Student: The target is an IrrE N-terminal-like domain-containing protein from Eubacteriales: MADTKIIAATLEVFQECKVRSFPVDCCSLLRHYGYKVYTYKELKMKNNELYEMCMGYSDDAFQDGCTGIIAYNQDKPAGRSRFSLMHELGHHVFAHVGNSSRNEREANAFASNLLAPRIAIHYAHCHSASDVAHIFELSYEAASNAFADYQKWHARVARYSMTTLDQQMYQHFYHSSARRFVWNIRRCPSCGRILYNRQECGCQLTALPEYIPAFGTEDAWDRDSDRQFKGALNRWLYGE

The starting design is a 71-residue minibinder: MSREERRRERLERRLRRLEYAYREILRMMRFAEPALEAGLVSPEFAERKRRELENYKEAAIEPIEEVKRAL

The two are predicted to dock like this:
């Protein structure tokens, strides 16, 4: 039940944002849902009081539910920042209110499955947490948890079968042009060839593919998140 | 756990939720001002949200006091 909820949510994000490659661009995902994403350094340059408020709250990341501003500390390792940002996206996706341990566990499970889905770990042929950390750009701690989760999923699939959600996840990442599950897409900057997974070009130059999902506008944020925001406040004030 | 202990735990959880919400409302109100000054939000958006937060802040006072009285 809880696992199904998490996987369904990650698939919905992948489909809505057209995520076809790992590592995931976490800032672009948040911007798709209407968040304004900054680094702590960027906020400091715009207004030092904003920076001080963020640092006073957390030296990792800060989200303001009223304005839709999310910020992260660019001085932290990238894998830690990416996990923190997707953790906050999990709170948004599940419309979490407050800081209950259940909500935190759900947000962590969401972040882990979004950044390194079990099926992508499988088709990338990861054999260790280190492989997961490298391929999906995670901290070792997050990669260790993701790899352990993958091992449990793999054992279940071997005993029973892939679920309907597993099959839908496979179909989302299947590329007919490559005739396989694709977990990484790159473009050679020298010759322009599209490279899938571990394919290599004979050129000495490499580059990651870039894509930009559609951004929400301030009006779209206001309409959609205003309902969620008011709902969250009402649950806090009048919920039991 | 006794019935009275369960009642007390429920009220204490509710009070913690209400006080958390109140602190979060205050934090959001404080953040909105420099965000507007930095041009991160429009004046119309900021004013509407300020009014909404003020209303929620005022609405939280009686529920908090009610739970405190029940404890």
């Amino acid at each position: 039940m809880a696992d199904t909820k998490i996987i369904a949510a990650t698939l919905e994000v992948f489909q809505e944002c057209k995520v076809r490659s790992f590592p995931v661009d976490c800032c672009s995902l948040l911007r798709h849902y209407g968040y304004k994403v900054y680094t702590y350094k960027e906020l400091k340059m715009k207004n030092n009081e904003l920076y001080e408020m963020c640092m006073g709250y957390s030296d990792d990341a800060f989200q303001d539910g009223c304005t839709g501003i999310i910020a992260y500390n660019q001085d932290k390792p990238a894998g830690r920042s990416r996990f923190s940002l997707m953790h906050e996206l999990g709170h948004h996706v599940f419309a979490h209110v407050g800081n209950s341990s259940r909500n935190e566990r759900e947000a962590n499970a969401f972040a882990s499955n979004l950044l390194a889905p079990r099926i992508a770990i499988h088709y990338a042929h990861c054999h260790s947490a280190s492989d997961v950390a490298h391929i999906f750009e995670l901290s070792y701690e997050a990669a260790s948890n993701a790899f352990a989760d993958y091992q449990k999923w793999h054992a279940r699939v071997a005993r029973y079968s892939m679920t309907t959600l597993d099959q839908q996840m496979y179909q989302h990442f299947y590329h007919s042009s490559a005739r396989r599950f694709v977990w990484n897409i790159r473009r050679c900057p020298s010759c322009g060839r599209i490279l899938y997974n571990r394919q290599e070009c004979g050129c000495q130059l490499t580059a990651l593919p870039e894509y930009i999902p559609a951004f929400g506008t301030e009006d779209a944020w206001d309409r959609d998140s205003d309902r969620q925001f008011k709902g969250a406040l009402n649950r806090w004030l009048y919920g039991e | 756990m006794s019935r009275e202990e369960r009642r007390r735990e429920r009220l204490e959880r509710r009070l913690r939720r209400l006080e958390y919400a109140y602190r979060e409302i205050l934090r959001m109100m404080r953040f909105a001002e420099p965000a507007l000054e930095a041009g991160l939000v429009s004046p119309e958006f900021a004013e509407r949200k300020r009014r909404e937060l003020e209303n929620y802040k005022e609405a939280a006072i009686e529920p908090i006091e009610e739970v405190k009285r029940a404890l």

How does it sit?

Tutor: It lies against the target as two helices joined by a loop. Binder F31 and L40 meet a hydrophobic patch around target L50 and I69, the first helix also touches target W236, and the second faces target D222, D226 and K230. All structures and binding changes here are computed, with none measured in the lab.

Student: The first step is L40E with V41H, in the loop. L40 rests on target Y38, K46 and I69, and V41 on target T67. Would swapping to this variant improve binding?

Tutor: No, a large setback is predicted. The variant has no reliable placement. Burying a charge beside target I69 could be costly, though V41H may contribute.

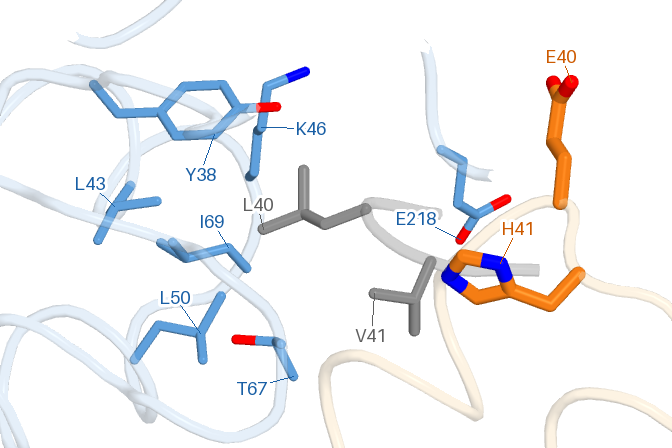
L40E and V41H overlaid on the earlier pose near target Y38, K46, T67 and I69, with old side chains gray, new ones orange and target residues blue. Each close-up shows one of several predicted models, with close polar atoms joined by dashes; the text follows the consensus of the predictions, so the two can differ.

Student: Next, L40V with K49R. Binder K49 touches target C66 and forms salt bridges with D222 and D226. Is this variant worse than the starting design?

Tutor: Yes, it is predicted to be far worse, again with an uncertain pose. Both replacements are conservative, so shape may matter as well as chemical class.

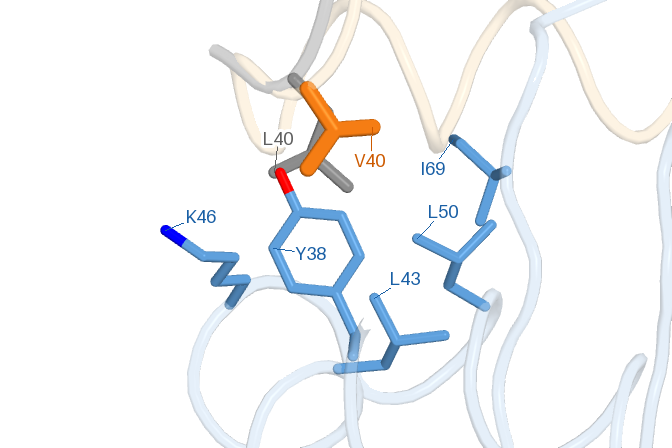
L40V near target Y38, K46 and I69.

Student: What about P34L with E37R, in the first helix? P34 lies against target E49 and L50, while E37 grazes target N47. Is this predicted to be the better binder?

Tutor: Yes, far better, and it becomes the best design so far. L34 touches the same residues, and R37 has no consistent contact. Binder R30 gains a salt bridge to target E49, and R27 reaches target M53. Removing proline may steady the helix, and the charge reversal may suit nearby E49, but their effects cannot be separated.

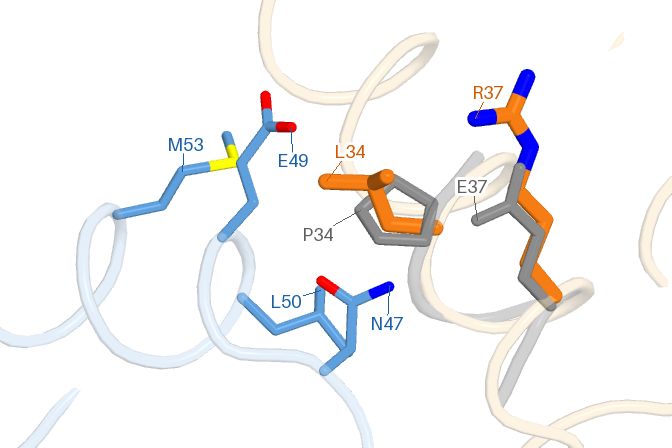
P34L and E37R beside target N47, E49 and L50.

Student: From there, take Y20L with P63L. Y20 leans on target W236, and P63, in the second helix, has no lasting contact. Could these give a tighter hold?

Tutor: Yes, a tighter hold is predicted, so both are carried forward. L20 only brushes W236, but L63 nestles against target L237 and Y238. Binder R17 and K49 gain hydrogen bonds to the target backbone. The added hydrophobic packing, or losing another helical proline, plausibly helps.

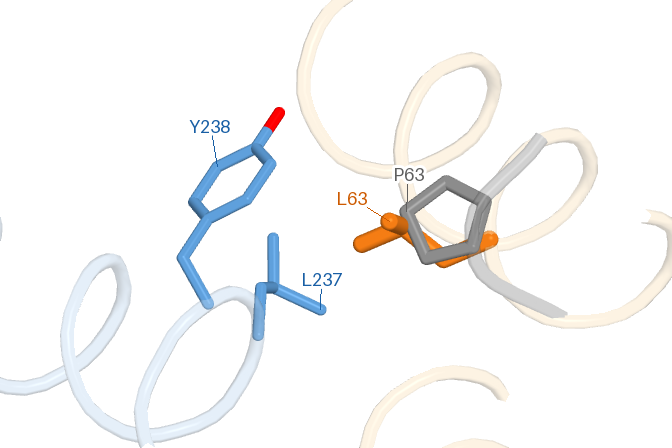
P63L beside target L237 and Y238.

Student: Now R27F with L40V. R27 lies along target M53 and F62 and pairs with D64, while L40 still touches target Y38, K46 and I69. Good idea or bad idea?

Tutor: Bad idea; predicted binding drops sharply. F27 keeps the packing but cannot form the salt bridge, and the shorter V40 loses target K46. Either could be responsible.

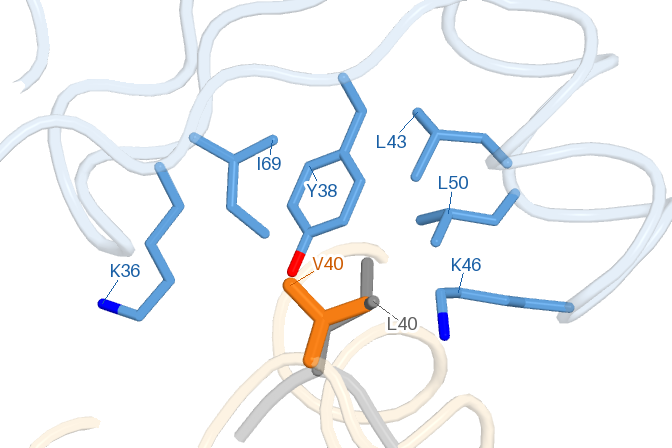
L40V with target Y38, K46 and I69.

Student: Suppose that same leucine grows instead, in L40Y with K49R. K49 now hydrogen-bonds to the backbone of target C66 and pairs with D226. Would that improve on the best design so far?

Tutor: No, the prediction is a large setback. Y40 adds contacts with target L43 and L50, and R49 keeps those bonds while reaching target F229. Binder R14 loses a hydrogen bond to target G239, but the contacts do not really explain the drop.

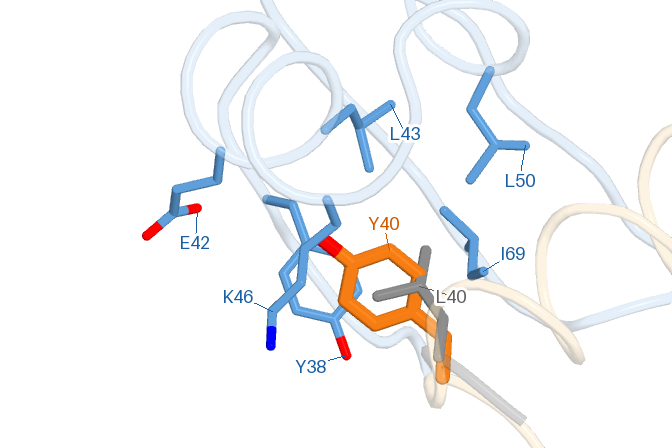
L40Y among target Y38, L43, K46, L50 and I69.

Student: Consider R17M with E52N. R17 touches target W236 and hydrogen-bonds to the backbone there and at G239. E52 pairs with target K230 but sits near the like-charged D226. Is this variant worse?

Tutor: Yes, worse in the prediction. M17 makes no stable contact, and N52 merely skims D226. Losing the backbone bonds and the salt bridge probably outweighs any relief from repulsion.

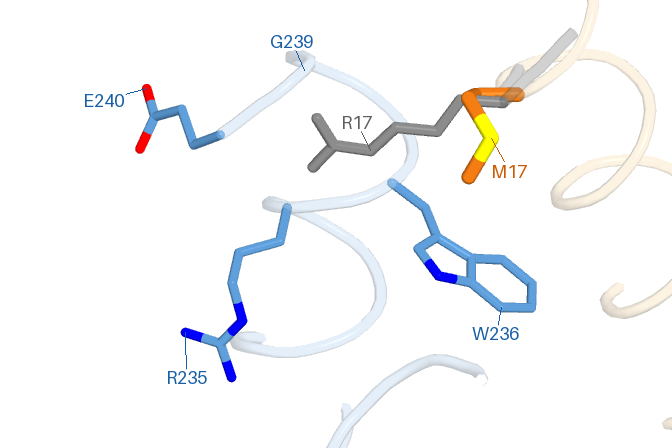
R17M near target W236 and G239.

Student: How about A35H with A38I? Binder A35 lightly touches target L50 and I69, and A38 sits against target K46. Is this the better binder?

Tutor: No, it is predicted to be far worse, with no dependable pose. One or both alanines may occupy spaces too tight for larger side chains.

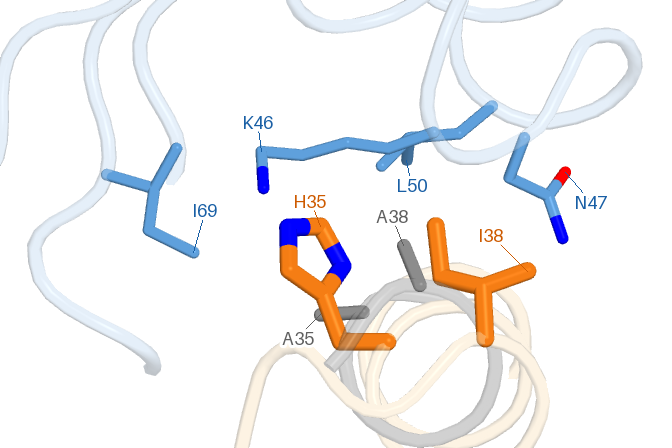
A35H and A38I overlaid on the earlier pose near target K46, L50 and I69.

Student: Could L34M with K49Y tighten the hold? L34 covers target E49 and L50, and binder K49 bonds to target C66 and D226.

Tutor: No, a much looser hold is expected. M34 keeps the same neighbors. Y49 hydrogen-bonds to D226, but the salt bridge and the bond to C66 disappear, as does binder R48's bridge to target D222. Weaker charge pairing along this acidic stretch is a likely cause.

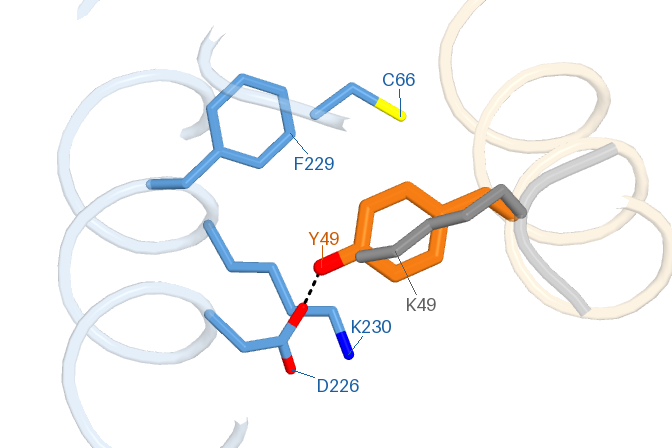
K49Y beside target C66, D226 and K230.

Student: This step pairs R27A with R37F. R27 spans target M53, F62 and D64, while R37 hardly meets target N47. Good or bad for binding?

Tutor: Bad; modelled binding falls steeply. F37 stays marginal, and A27 only grazes target M53 and Y57. The lost reach at position 27 looks the likelier cause, though both replacements remove a positive charge.

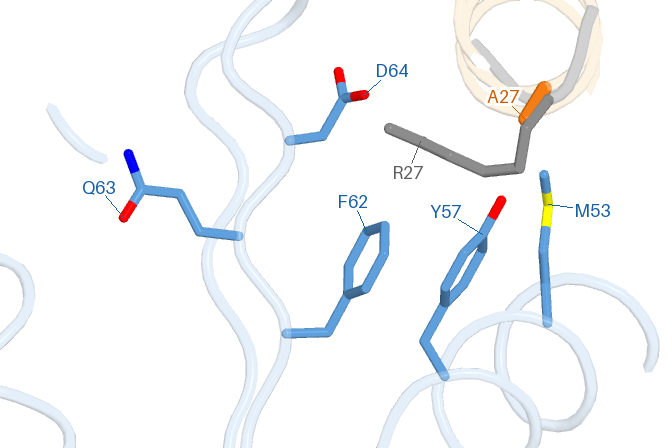
R27A near target M53, Y57, F62 and D64.

Student: Would E52Q with A59M be an improvement? E52 has its salt bridge to target K230, and A59 just brushes target L237 and Y238.

Tutor: No, a predicted setback. Q52 hydrogen-bonds to target D226, and M59 settles against L237 and Y238. But the salt bridge goes, along with backbone bonds from binder R14 and K49, and the gains apparently fail to compensate.

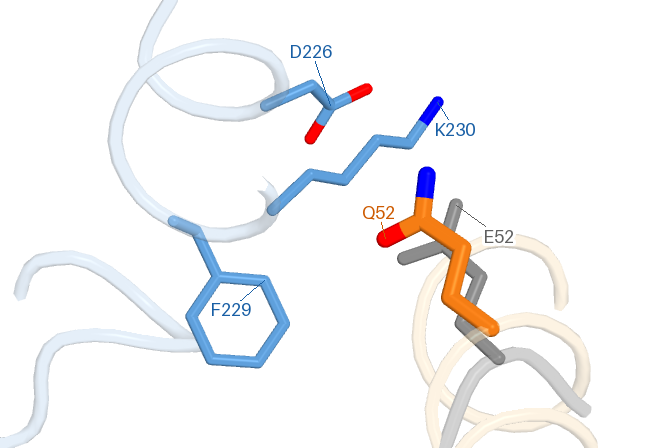
E52Q beside target D226 and K230.

Student: Take L20M with R27K. L20 skims target W236, and R27 has its contacts with target M53, F62 and D64. Is this variant worse?

Tutor: No, it is predicted to be about equivalent, and the best design so far stays. M20 also skims W236. K27 lies on target M53 and Y57 without the D64 salt bridge, suggesting that a long, positive side chain matters more than that particular pairing.

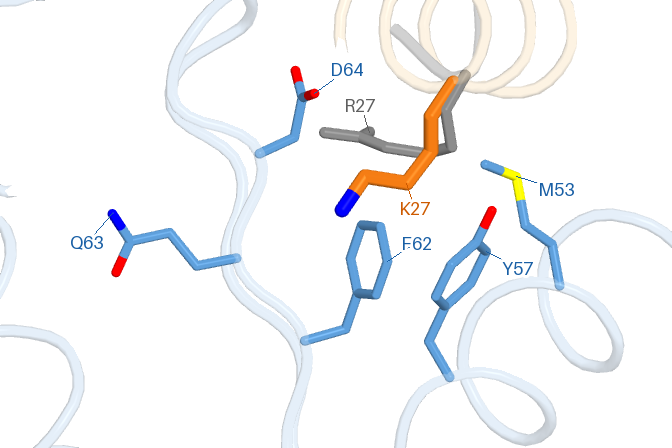
R27K near target M53, Y57, F62 and D64.

Student: And R27N with F31Y? Besides changing that arginine, it alters F31, which nestles among target L50, M53, F62, D64 and I69. Is it predicted to bind better?

Tutor: No, far worse, and its placement is uncertain. Tyrosine may push a hydroxyl into a mostly hydrophobic pocket, while asparagine lacks arginine's length and charge.

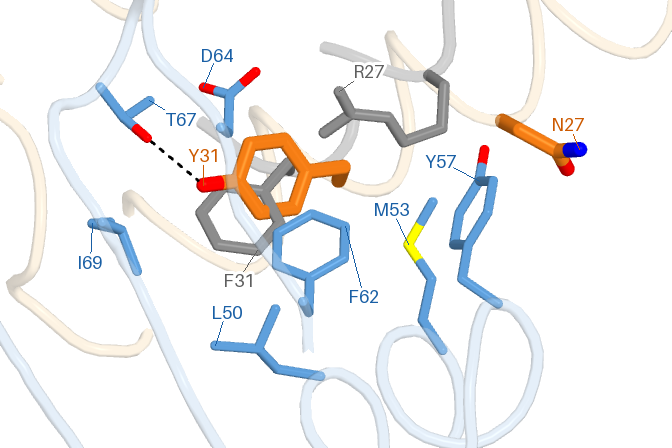
F31Y and R27N near target L50, M53, F62, D64 and I69.

Student: Could A35Y with F45A give a tighter hold? A35 sits at the edge of target L50 and I69, and F45 rests on target T67.

Tutor: No, the computed hold is far looser, with no trustworthy pose. Crowding at position 35 would fit the earlier histidine result, but removing the F45 ring could also hurt.

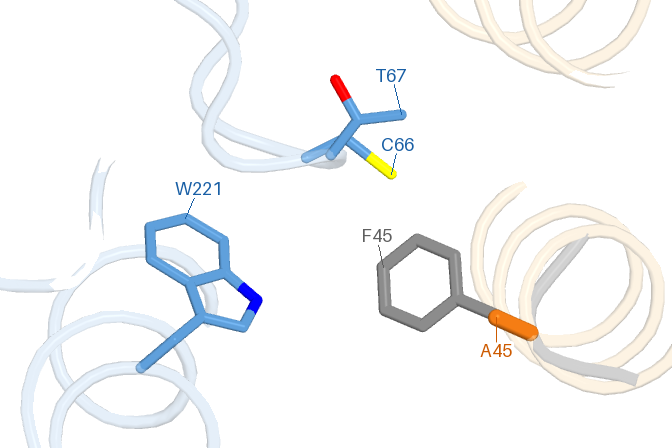
F45A overlaid on the earlier pose near target C66, T67 and W221.

Student: Then A21G with L34I. A21 touches target W236, and L34 touches target E49 and L50. Good idea or bad?

Tutor: Bad; predicted affinity drops. I34 keeps its neighbors, but G21 has little contact with W236. Glycine removes a methyl group, and both new residues favor helices less, which may contribute.

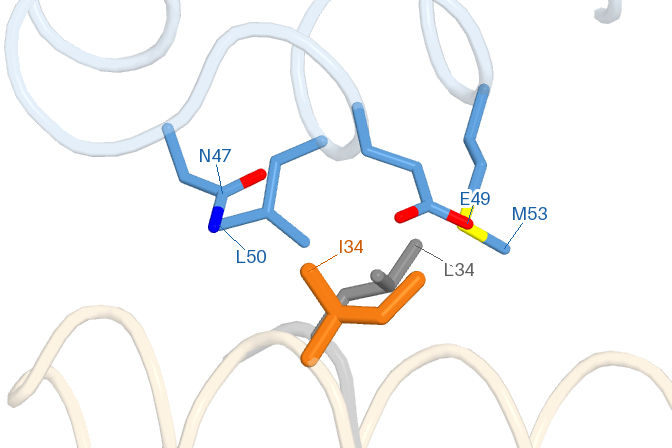
L34I beside target E49 and L50.

Student: What of A32L with L34N? A32 grazes target T67, and L34 is still on target E49 and L50. Would swapping improve things?

Tutor: No, it is predicted to be a lateral change, so it is not kept. L32 still only grazes T67. N34 retains the packing and adds hydrogen bonds to target N47, so this position apparently tolerates a polar residue.

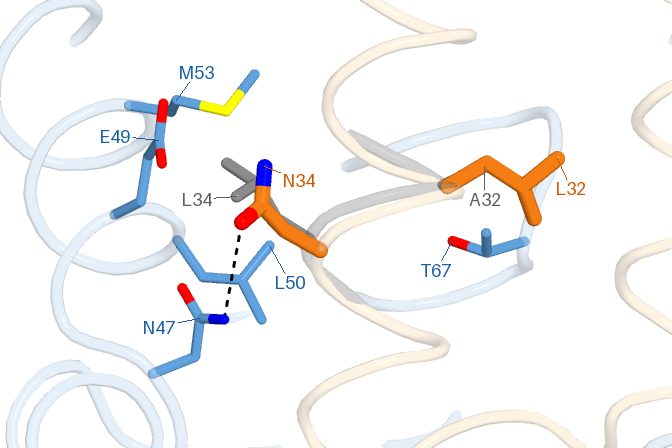
L34N and A32L near target N47, E49, L50 and T67.

Student: Which design is best overall?

Tutor: The one carrying Y20L, P34L, E37R and P63L. It has a confidently modelled interface and is predicted to bind far better than the start.

Its sequence is: MSREERRRERLERRLRRLELAYREILRMMRFAELALRAGLVSPEFAERKRRELENYKEAAIELIEEVKRAL

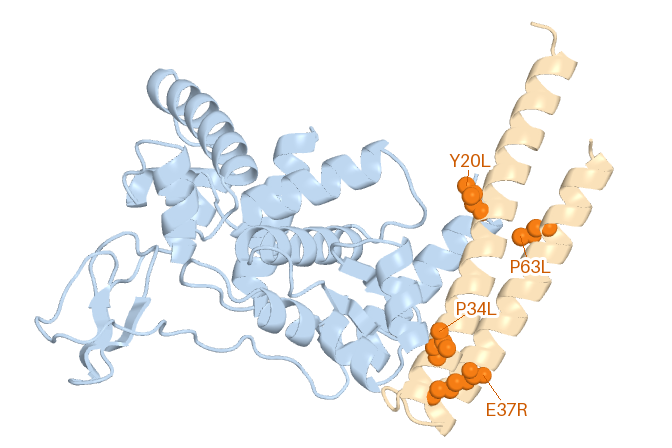
The final complex, with the target pale blue, the binder pale orange and side chains that differ from the start as orange spheres.

Student: So what does this target want from a binder?

Tutor: The replacements came in pairs, so single-position lessons are inferences. The predictions favor binder F31 and L40 on the hydrophobic patch around target L50 and I69, with small residues at binder 35 and 38, and F45 against target T67. They favor a long, positive side chain at binder 27, lysine at 49 toward target D226, and glutamate at 52 toward target K230. Around target W236 to G239, they favor binder R17 for backbone hydrogen bonds, with A21 and L63 for packing. Binder 34 does well with leucine and appears to accept asparagine.

They argue against helical prolines at binder 34 and 63, glycine at 21, bulk at 35, and resizing or charging L40. Extra contacts alone do not ensure better predicted binding.